The patch of target that this binder covered was an exposed β-strand and the loops around it. The strand offered backbone groups for pairing, while the surrounding surface mixed hydrophobic side chains with aspartates and arginines. The target was DNA mismatch repair protein MutT from Sphingomonadales, and its partner was a 90-residue minibinder. All structures and binding changes here were computed, and none was confirmed by measurement.

Target sequence: MPPLLPRSLHRLALRVAHRLRHVWRRLAKPQLRGVSVILRDPDGRVLFVRHAYGPPDWSLPGGGIARGEAPEAAARREMAEELGLTLGPVSELGTIEETISGAPHTAYLFLAEIDDAPVPDGREIVEVRFAMPDDPPQPVSGLAERRIGYLLKA

Starting binder: SDDEANAVLTIEGPGASPDAFSFEIKDGKVTITQKGKKIAKGTRLTFNVPRKYVNQVERKFRRVAKDHPQKYVIIKKDPKSDWYTVTFII

Computed backbone of the complex, before any changes:
């Protein structure tokens, strides 16, 4: 890695700041708006993730929407940060209104086709699994199961 | 390199043969070749590779084994290194 010192340190600081901000948002206050992404491979499988923290259930990748951030931009940012994926076209499937820890939450649900292998970051996501949407890995989170239901009904 | 030489494929499951597939990384290129007959359902194939080969392994195995639909494809990072397991369950 050639050390153009100011540029290299700047990029590292940005990556570290993004990680710390991501963690603090999840810990410090409830997320009012979030994204959830159904990533589908060429064989029709959907990507499920296992997080490093929290319940061990298989879930969908996603995260919180930052203040002033469009939901689609959040989806693209989260997939790049957590799974190393740069998405092509993204379809918004809808929103789900729910209550999390006593607070209202809007989940924006996206669908994207991927051809590249996801590479979990090892910090937030430790394991990923492709499975057919009607046969998800077990145990699957209730949230993920309901959100996959959007795909199966369409 | 040492990373390429240490990359490994493990095959487990009913009727599996260690020689069912050959696997090699040389000069930055992943080569996977099916040597045996059809692989029994329930067979688990696990590739342990550095991060930079994960995409090649997934794509090339999917192509080589297209007549063995994989029920699951699992990618897991080692917690203490930049190595990954890519597991296909037939």
């Amino acid at each position: 890695m050639p050390p153009l010192l100011p540029r290299s340190l700047h990029r590292l600081a940005l990556r570290v700041a993004h990680r710390l901000r991501h963690v603090w948002r999840r810990l410090a206050k409830p997320q009012l708006r979030g994204v959830s992404v159904i990533l589908r491979d060429p064989d029709g499988r959907v990507l499920f993730v296992r997080h490093a923290y929290g319940p061990p259930d298989w879930s969908l990748p996603g995260g919180g929407i930052a203040r002033g951030e469009a939901p689609e931009a959040a989806a693209r940012r989260e997939m790049a940060e957590e799974l190393g994926l740069t998405l092509g076209p993204v379809s918004e499937l809808g929103t789900i209104e729910e209550t999390i820890s006593g607070a209202p939450h809007t989940a924006y649900l996206f669908l994207a086709e991927i051809d590249d292998a996801p590479v979990p970051d090892g910090r937030e996501i430790v394991e990923v699994r492709f499975a057919m949407p009607d046969d998800p890995p077990q145990p699957v989170s209730g949230l993920a199961e309901r959100r996959i239901g959007y795909l199966l009904k369409a | 390199s040492d990373d390429e030489a240490n990359a490994v494929l493990t095959i487990e499951g009913p009727g599996a043969s260690p020689d069912a597939f050959s696997f090699e990384i040389k000069d930055g290129k992943v080569t996977i070749t099916q040597k045996g007959k059809k692989i029994a359902k329930g067979t688990r194939l696990t590739f342990n590779v550095p991060r930079k080969y994960v995409n090649q392994v997934e794509r090339k195995f999917r192509r080589v084994a297209k007549d063995h639909p994989q029920k699951y494809v699992i990618i897991k990072k080692d917690p203490k290194s930049d190595w990954y397991t890519v597991t296909f369950i037939i």

The binder's fifth strand paired with the target backbone at Val126, Val128 and Phe130, and its second helix lay along the target loop from Asp115 to Val119. Each mutant was made from the template, meaning the best design so far, and compared with it.

Binder Tyr84 to Gln, in the sixth strand, was predicted to impair binding. The tyrosine had rested on target Val119 and Pro120 and hydrogen-bonded to the proline's backbone. The mutant could not be placed reliably on the target, perhaps because glutamine lacks the ring's breadth and reach.

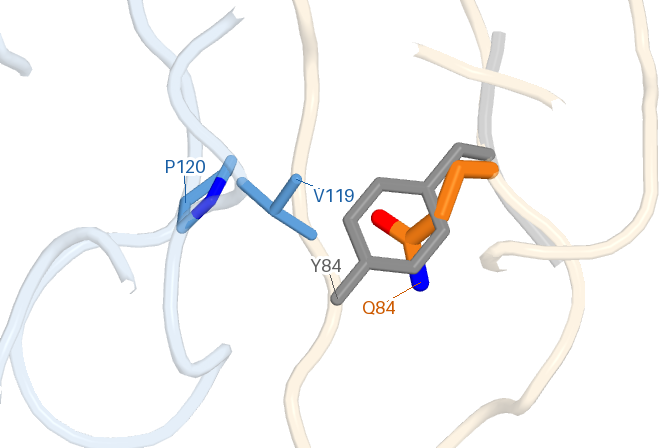
Tyr84 to Gln beside target Val119 and Pro120, overlaid on the template's pose, with the old side chain gray, the new one orange and target residues blue. Only one of the repeated predictions is pictured each time, with dashes for its possible hydrogen bonds; the description keeps to bonds found in a majority of the models.

Arg59 to Val, in the binder's second helix, outperformed the template in predicted binding. Arginine had formed salt bridges with target Asp115 and Asp116, whereas valine made no consistent contact. The binder shifted: its Asn55 and Glu58 left target Ala117, its Tyr72 reached that alanine, and its Lys71 paired with target Asp43. The gain may have come from this repositioning, and Val59 was carried forward.

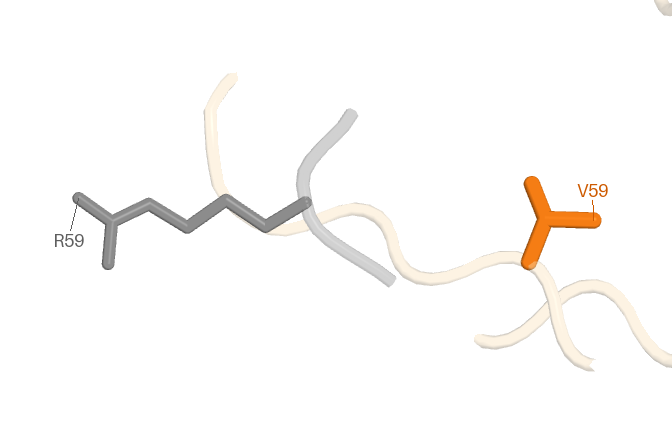
Arg59 to Val, with the old binder overlaid on the new pose.

Given binder Val73 to Tyr and Asp82 to Trp, binding was expected to be far weaker. Val73 had paired with the backbone of target Phe130, while Asp82 sat in a loop without a regular partner. No dependable complex emerged, and neither bulky replacement could be blamed separately.

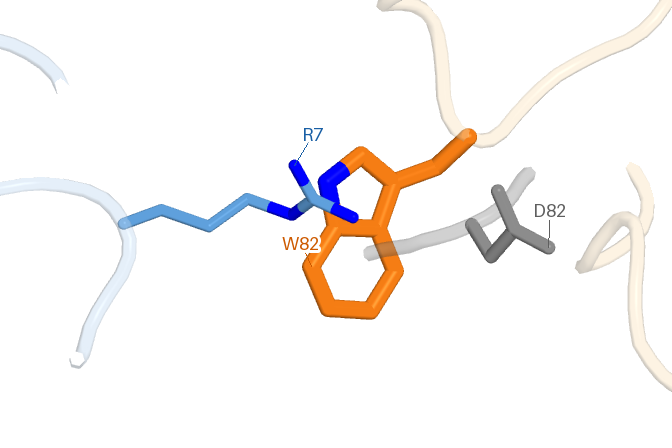
Asp82 to Trp near target Arg7, overlaid on the template's pose.

For Lys76 to Asn, in the binder's pairing strand, the computed verdict was greatly impaired binding. Lysine had lain against target Glu127, and the mutant's placement was uncertain. Asparagine is a poor strand former, which may have contributed.

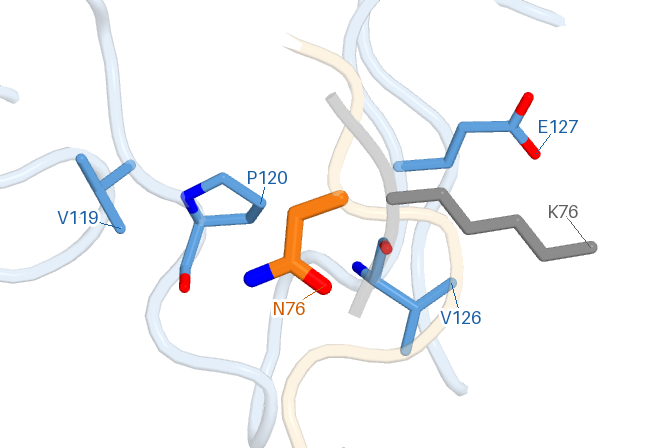
Lys76 to Asn on the template's pose, with target Val119, Pro120, Val126 and Glu127.

Binder Ile74 to Gln with Tyr84 to Ala fell far below the template in predicted binding. Ile74 had leaned on target Glu127 and Arg129, and Tyr84 on target Val119 and Pro120. Removing hydrophobic surface from both strands plausibly explained the lack of a clear binding position, though each substitution's share was unknown.

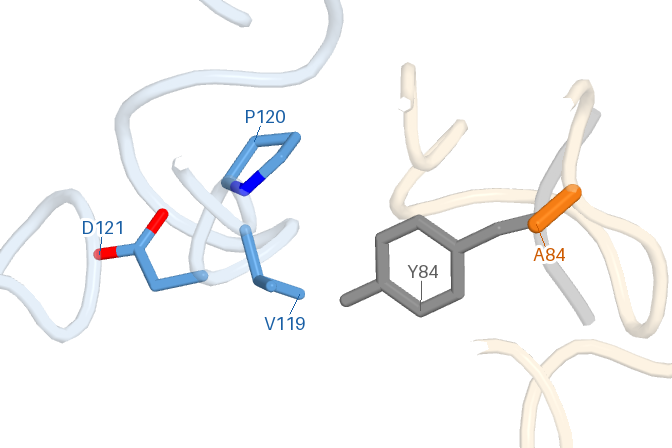
Tyr84 to Ala on the template's pose, with target Val119, Pro120 and Asp121.

With binder Glu24 to Thr and Tyr72 to Gln, diminished binding was expected. Position 24, in the second strand, engaged the target in neither form. Tyr72, in the pairing strand, had touched target Ala117 and Phe130 and made a backbone hydrogen bond to target Arg45; glutamine bonded to target Arg129 instead. The binder moved, gaining helix contacts but losing its Lys71 salt bridge.

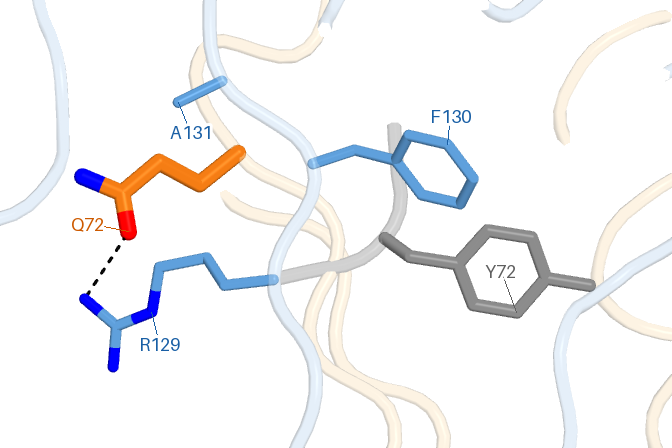
Tyr72 to Gln by target Arg129, Phe130 and Ala131, with the old binder overlaid on the new pose.

Binder Tyr72 to Glu plus Val73 to Ile was predicted to make a poorer binder. Glutamate formed a salt bridge with target Arg129, and isoleucine kept the backbone pairing with target Phe130 while also pressing against it. These gains apparently did not cover the loss of the aromatic ring and the binder's Lys71 salt bridge.

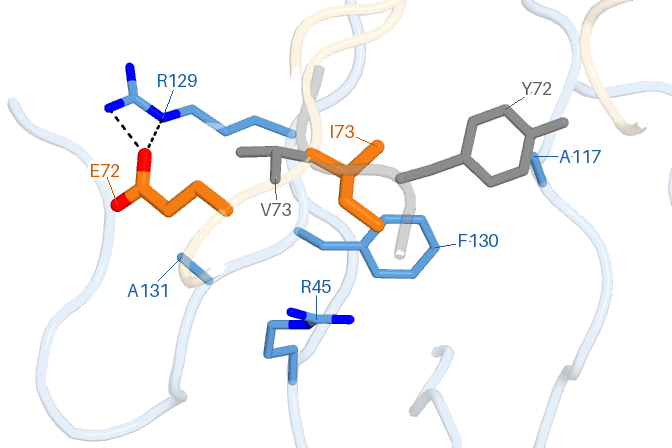
Val73 to Ile and Tyr72 to Glu, with target Arg45, Ala117, Arg129, Phe130 and Ala131.

The mutant combining Val73 to Thr and Asp82 to Pro trailed the template by a wide margin in modelled binding. It had no trustworthy bound arrangement. Threonine put a hydroxyl at the binder position opposite target Phe130, and proline restricts a loop's backbone, so either could have been responsible.

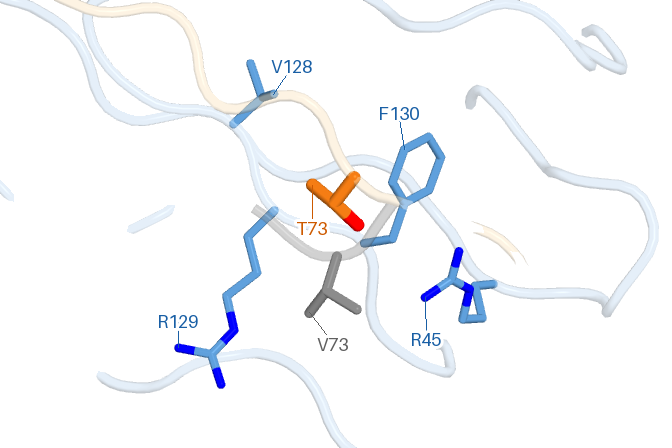
Val73 to Thr on the template's pose, with target Arg45, Val128, Arg129 and Phe130.

Given binder Lys76 to Leu, much weaker binding was expected. Leucine removed the positive charge beside target Glu127, but without a reliable complex, the effects of charge and shape could not be separated.

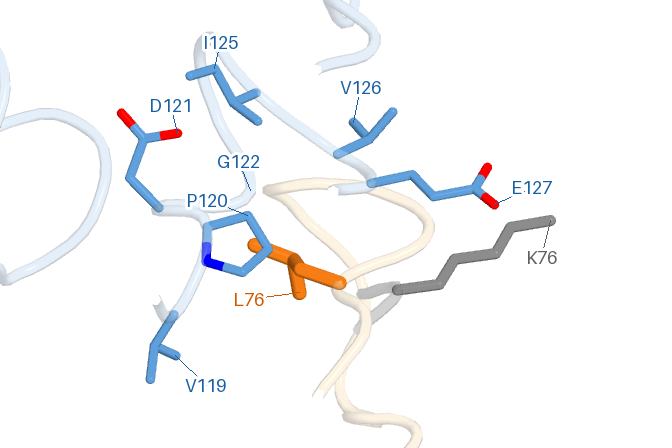
Lys76 to Leu on the template's pose, with nearby target residues including Pro120, Val126 and Glu127.

Asp82 to Ser, alone in the binder's loop, drew a prediction of severely impaired binding. The aspartate had held no persistent target contact, and the mutant could not be confidently positioned, so the contacts did not explain this loss.

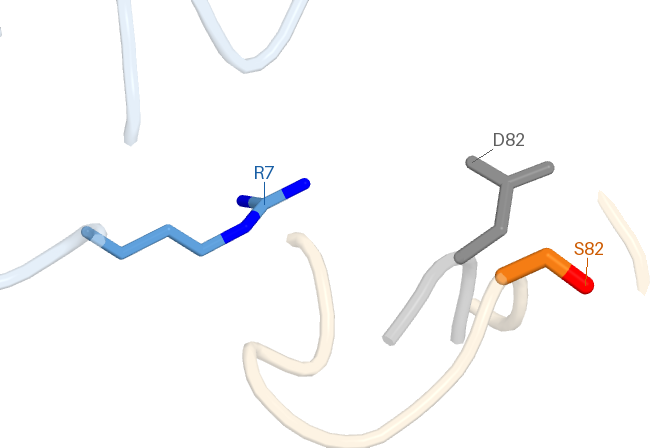
Asp82 to Ser near target Arg7.

Binder Leu45 to Ile with Val73 to Ile greatly underperformed the template in predicted binding. Position 45, in the fourth strand, stayed out of the interface, and Ile73 again added packing against target Phe130. Binder Tyr72 traded target Ala117 for Ala131, and the binder's Lys71 salt bridge disappeared. These modest changes did not account for so large a drop.

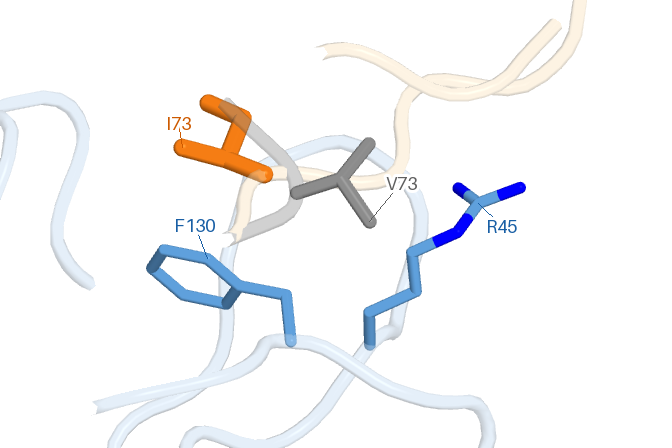
Val73 to Ile beside target Arg45 and Phe130.

With binder Ser81 to Asp, binding was expected to fall sharply. This loop serine had no regular partner on the target, yet the mutant lacked a convincing pose. The loop's own shape may have mattered, though the contacts gave no answer.

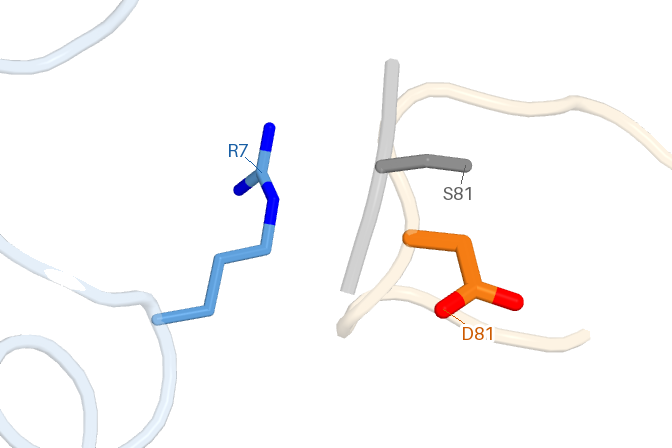
Ser81 to Asp near target Arg7, overlaid on the template's pose.

For binder Tyr72 to Gln on its own, the computed verdict was impaired binding. Glutamine again exchanged the tyrosine's contacts for target Arg129, and the helix gained contacts as binder Lys71 lost its salt bridge. The substitution was therefore costly without Glu24 to Thr, suggesting that a broad ring suited this spot better than a flexible polar group.

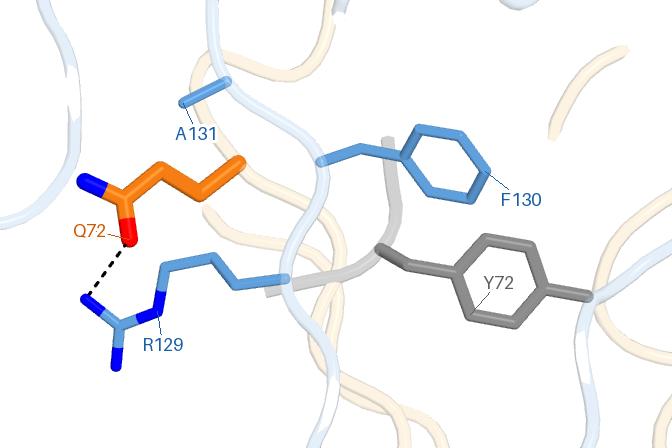
Tyr72 to Gln with target Arg129, Phe130 and Ala131, the old binder overlaid on the new pose.

Glu58 to Tyr, in the binder's second helix, far outperformed the template in predicted binding. Glutamate had made no lasting contact, but tyrosine settled against target Asp116, Ala117 and Phe130. The binder shifted, bringing its Asn55 onto target Asp116 and Ala117, while its Lys71 left target Asp43 and its Tyr72 left the alanine. The ring probably filled space between the target's loop and strand, and removing a negative charge near the aspartates may also have helped. Tyr58 joined Val59 in the template.

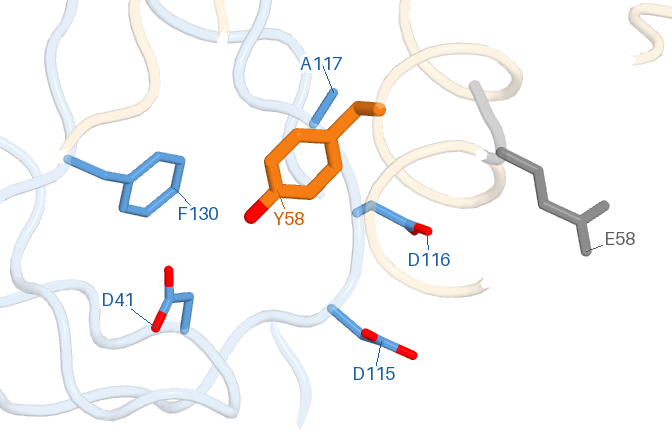
Glu58 to Tyr among target Asp41, Asp115, Asp116, Ala117 and Phe130, with the old binder overlaid on the new pose.

Given binder Val59 to Lys and Val73 to Ile, improved binding was expected. Val59 had only grazed target Asp115, whereas lysine formed salt bridges with it and Asp116. Ile73 kept its hold on target Phe130 and also reached target Arg45. Both substitutions were carried forward, and neither could take sole credit. Ile73 had appeared in poorer mutants and Arg59 had lost to valine, so the surrounding residues probably mattered.

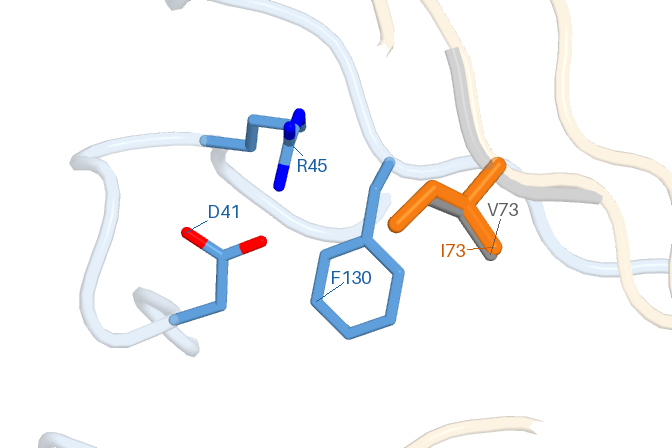
Val73 to Ile with target Asp41, Arg45 and Phe130.

Binder Tyr58 to Arg was predicted to give a much poorer binder. Arginine still touched target Ala117 and Phe130 and added a hydrogen bond to the backbone of target Asp115. However, it lost contact with target Asp116, and binder Arg62 lost its salt bridge to Asp115. Even beside an acidic loop, a flat ring seemed more useful here than a positive charge.

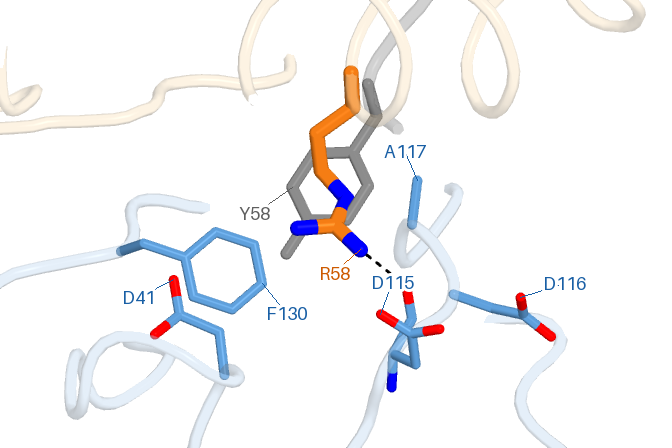
Tyr58 to Arg among target Asp41, Asp115, Asp116, Ala117 and Phe130.

Binder Tyr72 to Trp roughly matched the template in modelled binding. Tryptophan lay on target Arg129 and Ala131, as tyrosine did in this template, but lacked its hydrogen bond to target Asp135. Aromatic packing thus appeared to be the position's main job. The template kept tyrosine.

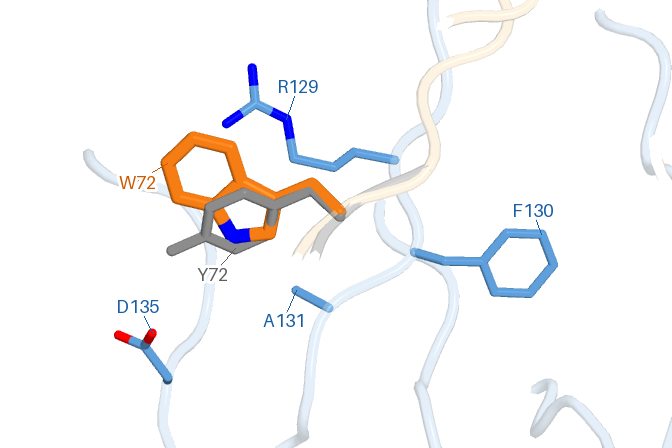
Tyr72 to Trp with target Arg129, Phe130, Ala131 and Asp135.

With binder Asn55 to Gly and Lys76 to Ala, binding was expected to be about unchanged. Glycine gave up the helix residue's hydrogen bonds to target Asp116 and Ala117, and binder Lys59 lost its salt bridge to target Asp115. Alanine still touched target Glu127, so a positive charge at 76 seemed dispensable in this setting. The contacts did not show why the losses cost so little, and neither substitution was kept.

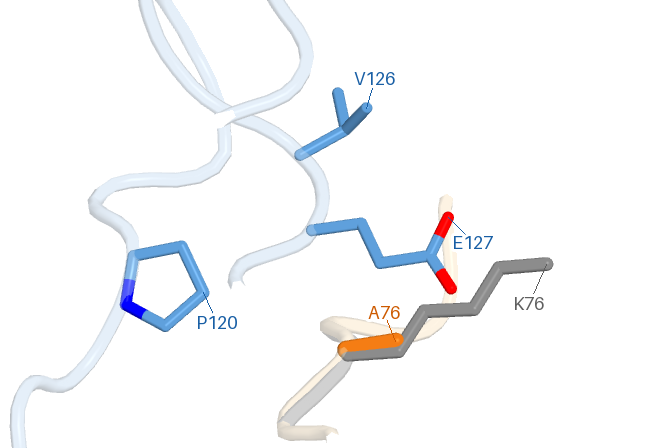
Lys76 to Ala with target Pro120, Val126 and Glu127.

The best design overall differed from the start by Glu58 to Tyr, Arg59 to Lys and Val73 to Ile. Its predicted binding was far better, and its interface was modelled with confidence.

Final binder: SDDEANAVLTIEGPGASPDAFSFEIKDGKVTITQKGKKIAKGTRLTFNVPRKYVNQVYKKFRRVAKDHPQKYIIIKKDPKSDWYTVTFII

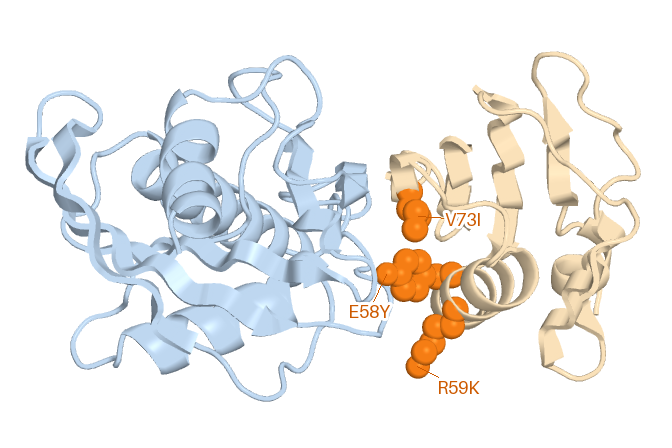
The whole final complex, with the target pale blue, the binder pale orange and side chains that differ from the start as orange spheres.

Against this target, the predictions favored a binder strand whose positions 73, 75 and 77 paired with target Phe130, Val128 and Val126, with branched hydrophobic side chains at 73 through 75. Around that strand they favored aromatics: tyrosine at 58 against target Ala117 and Phe130, tyrosine or tryptophan at 72 over target Arg129 and Ala131, and tyrosine at 84 on target Val119 and Pro120. With Tyr58 present, lysine at 59 facing the target's aspartates did well in combination with isoleucine at 73.

The predictions argued against replacing those rings with flexible polar or charged side chains, even ones that made new bonds. They also disfavored asparagine or leucine at binder position 76 and the changes tried at binder Ser81 and Asp82, loop residues that were sensitive despite having no regular contact with the target.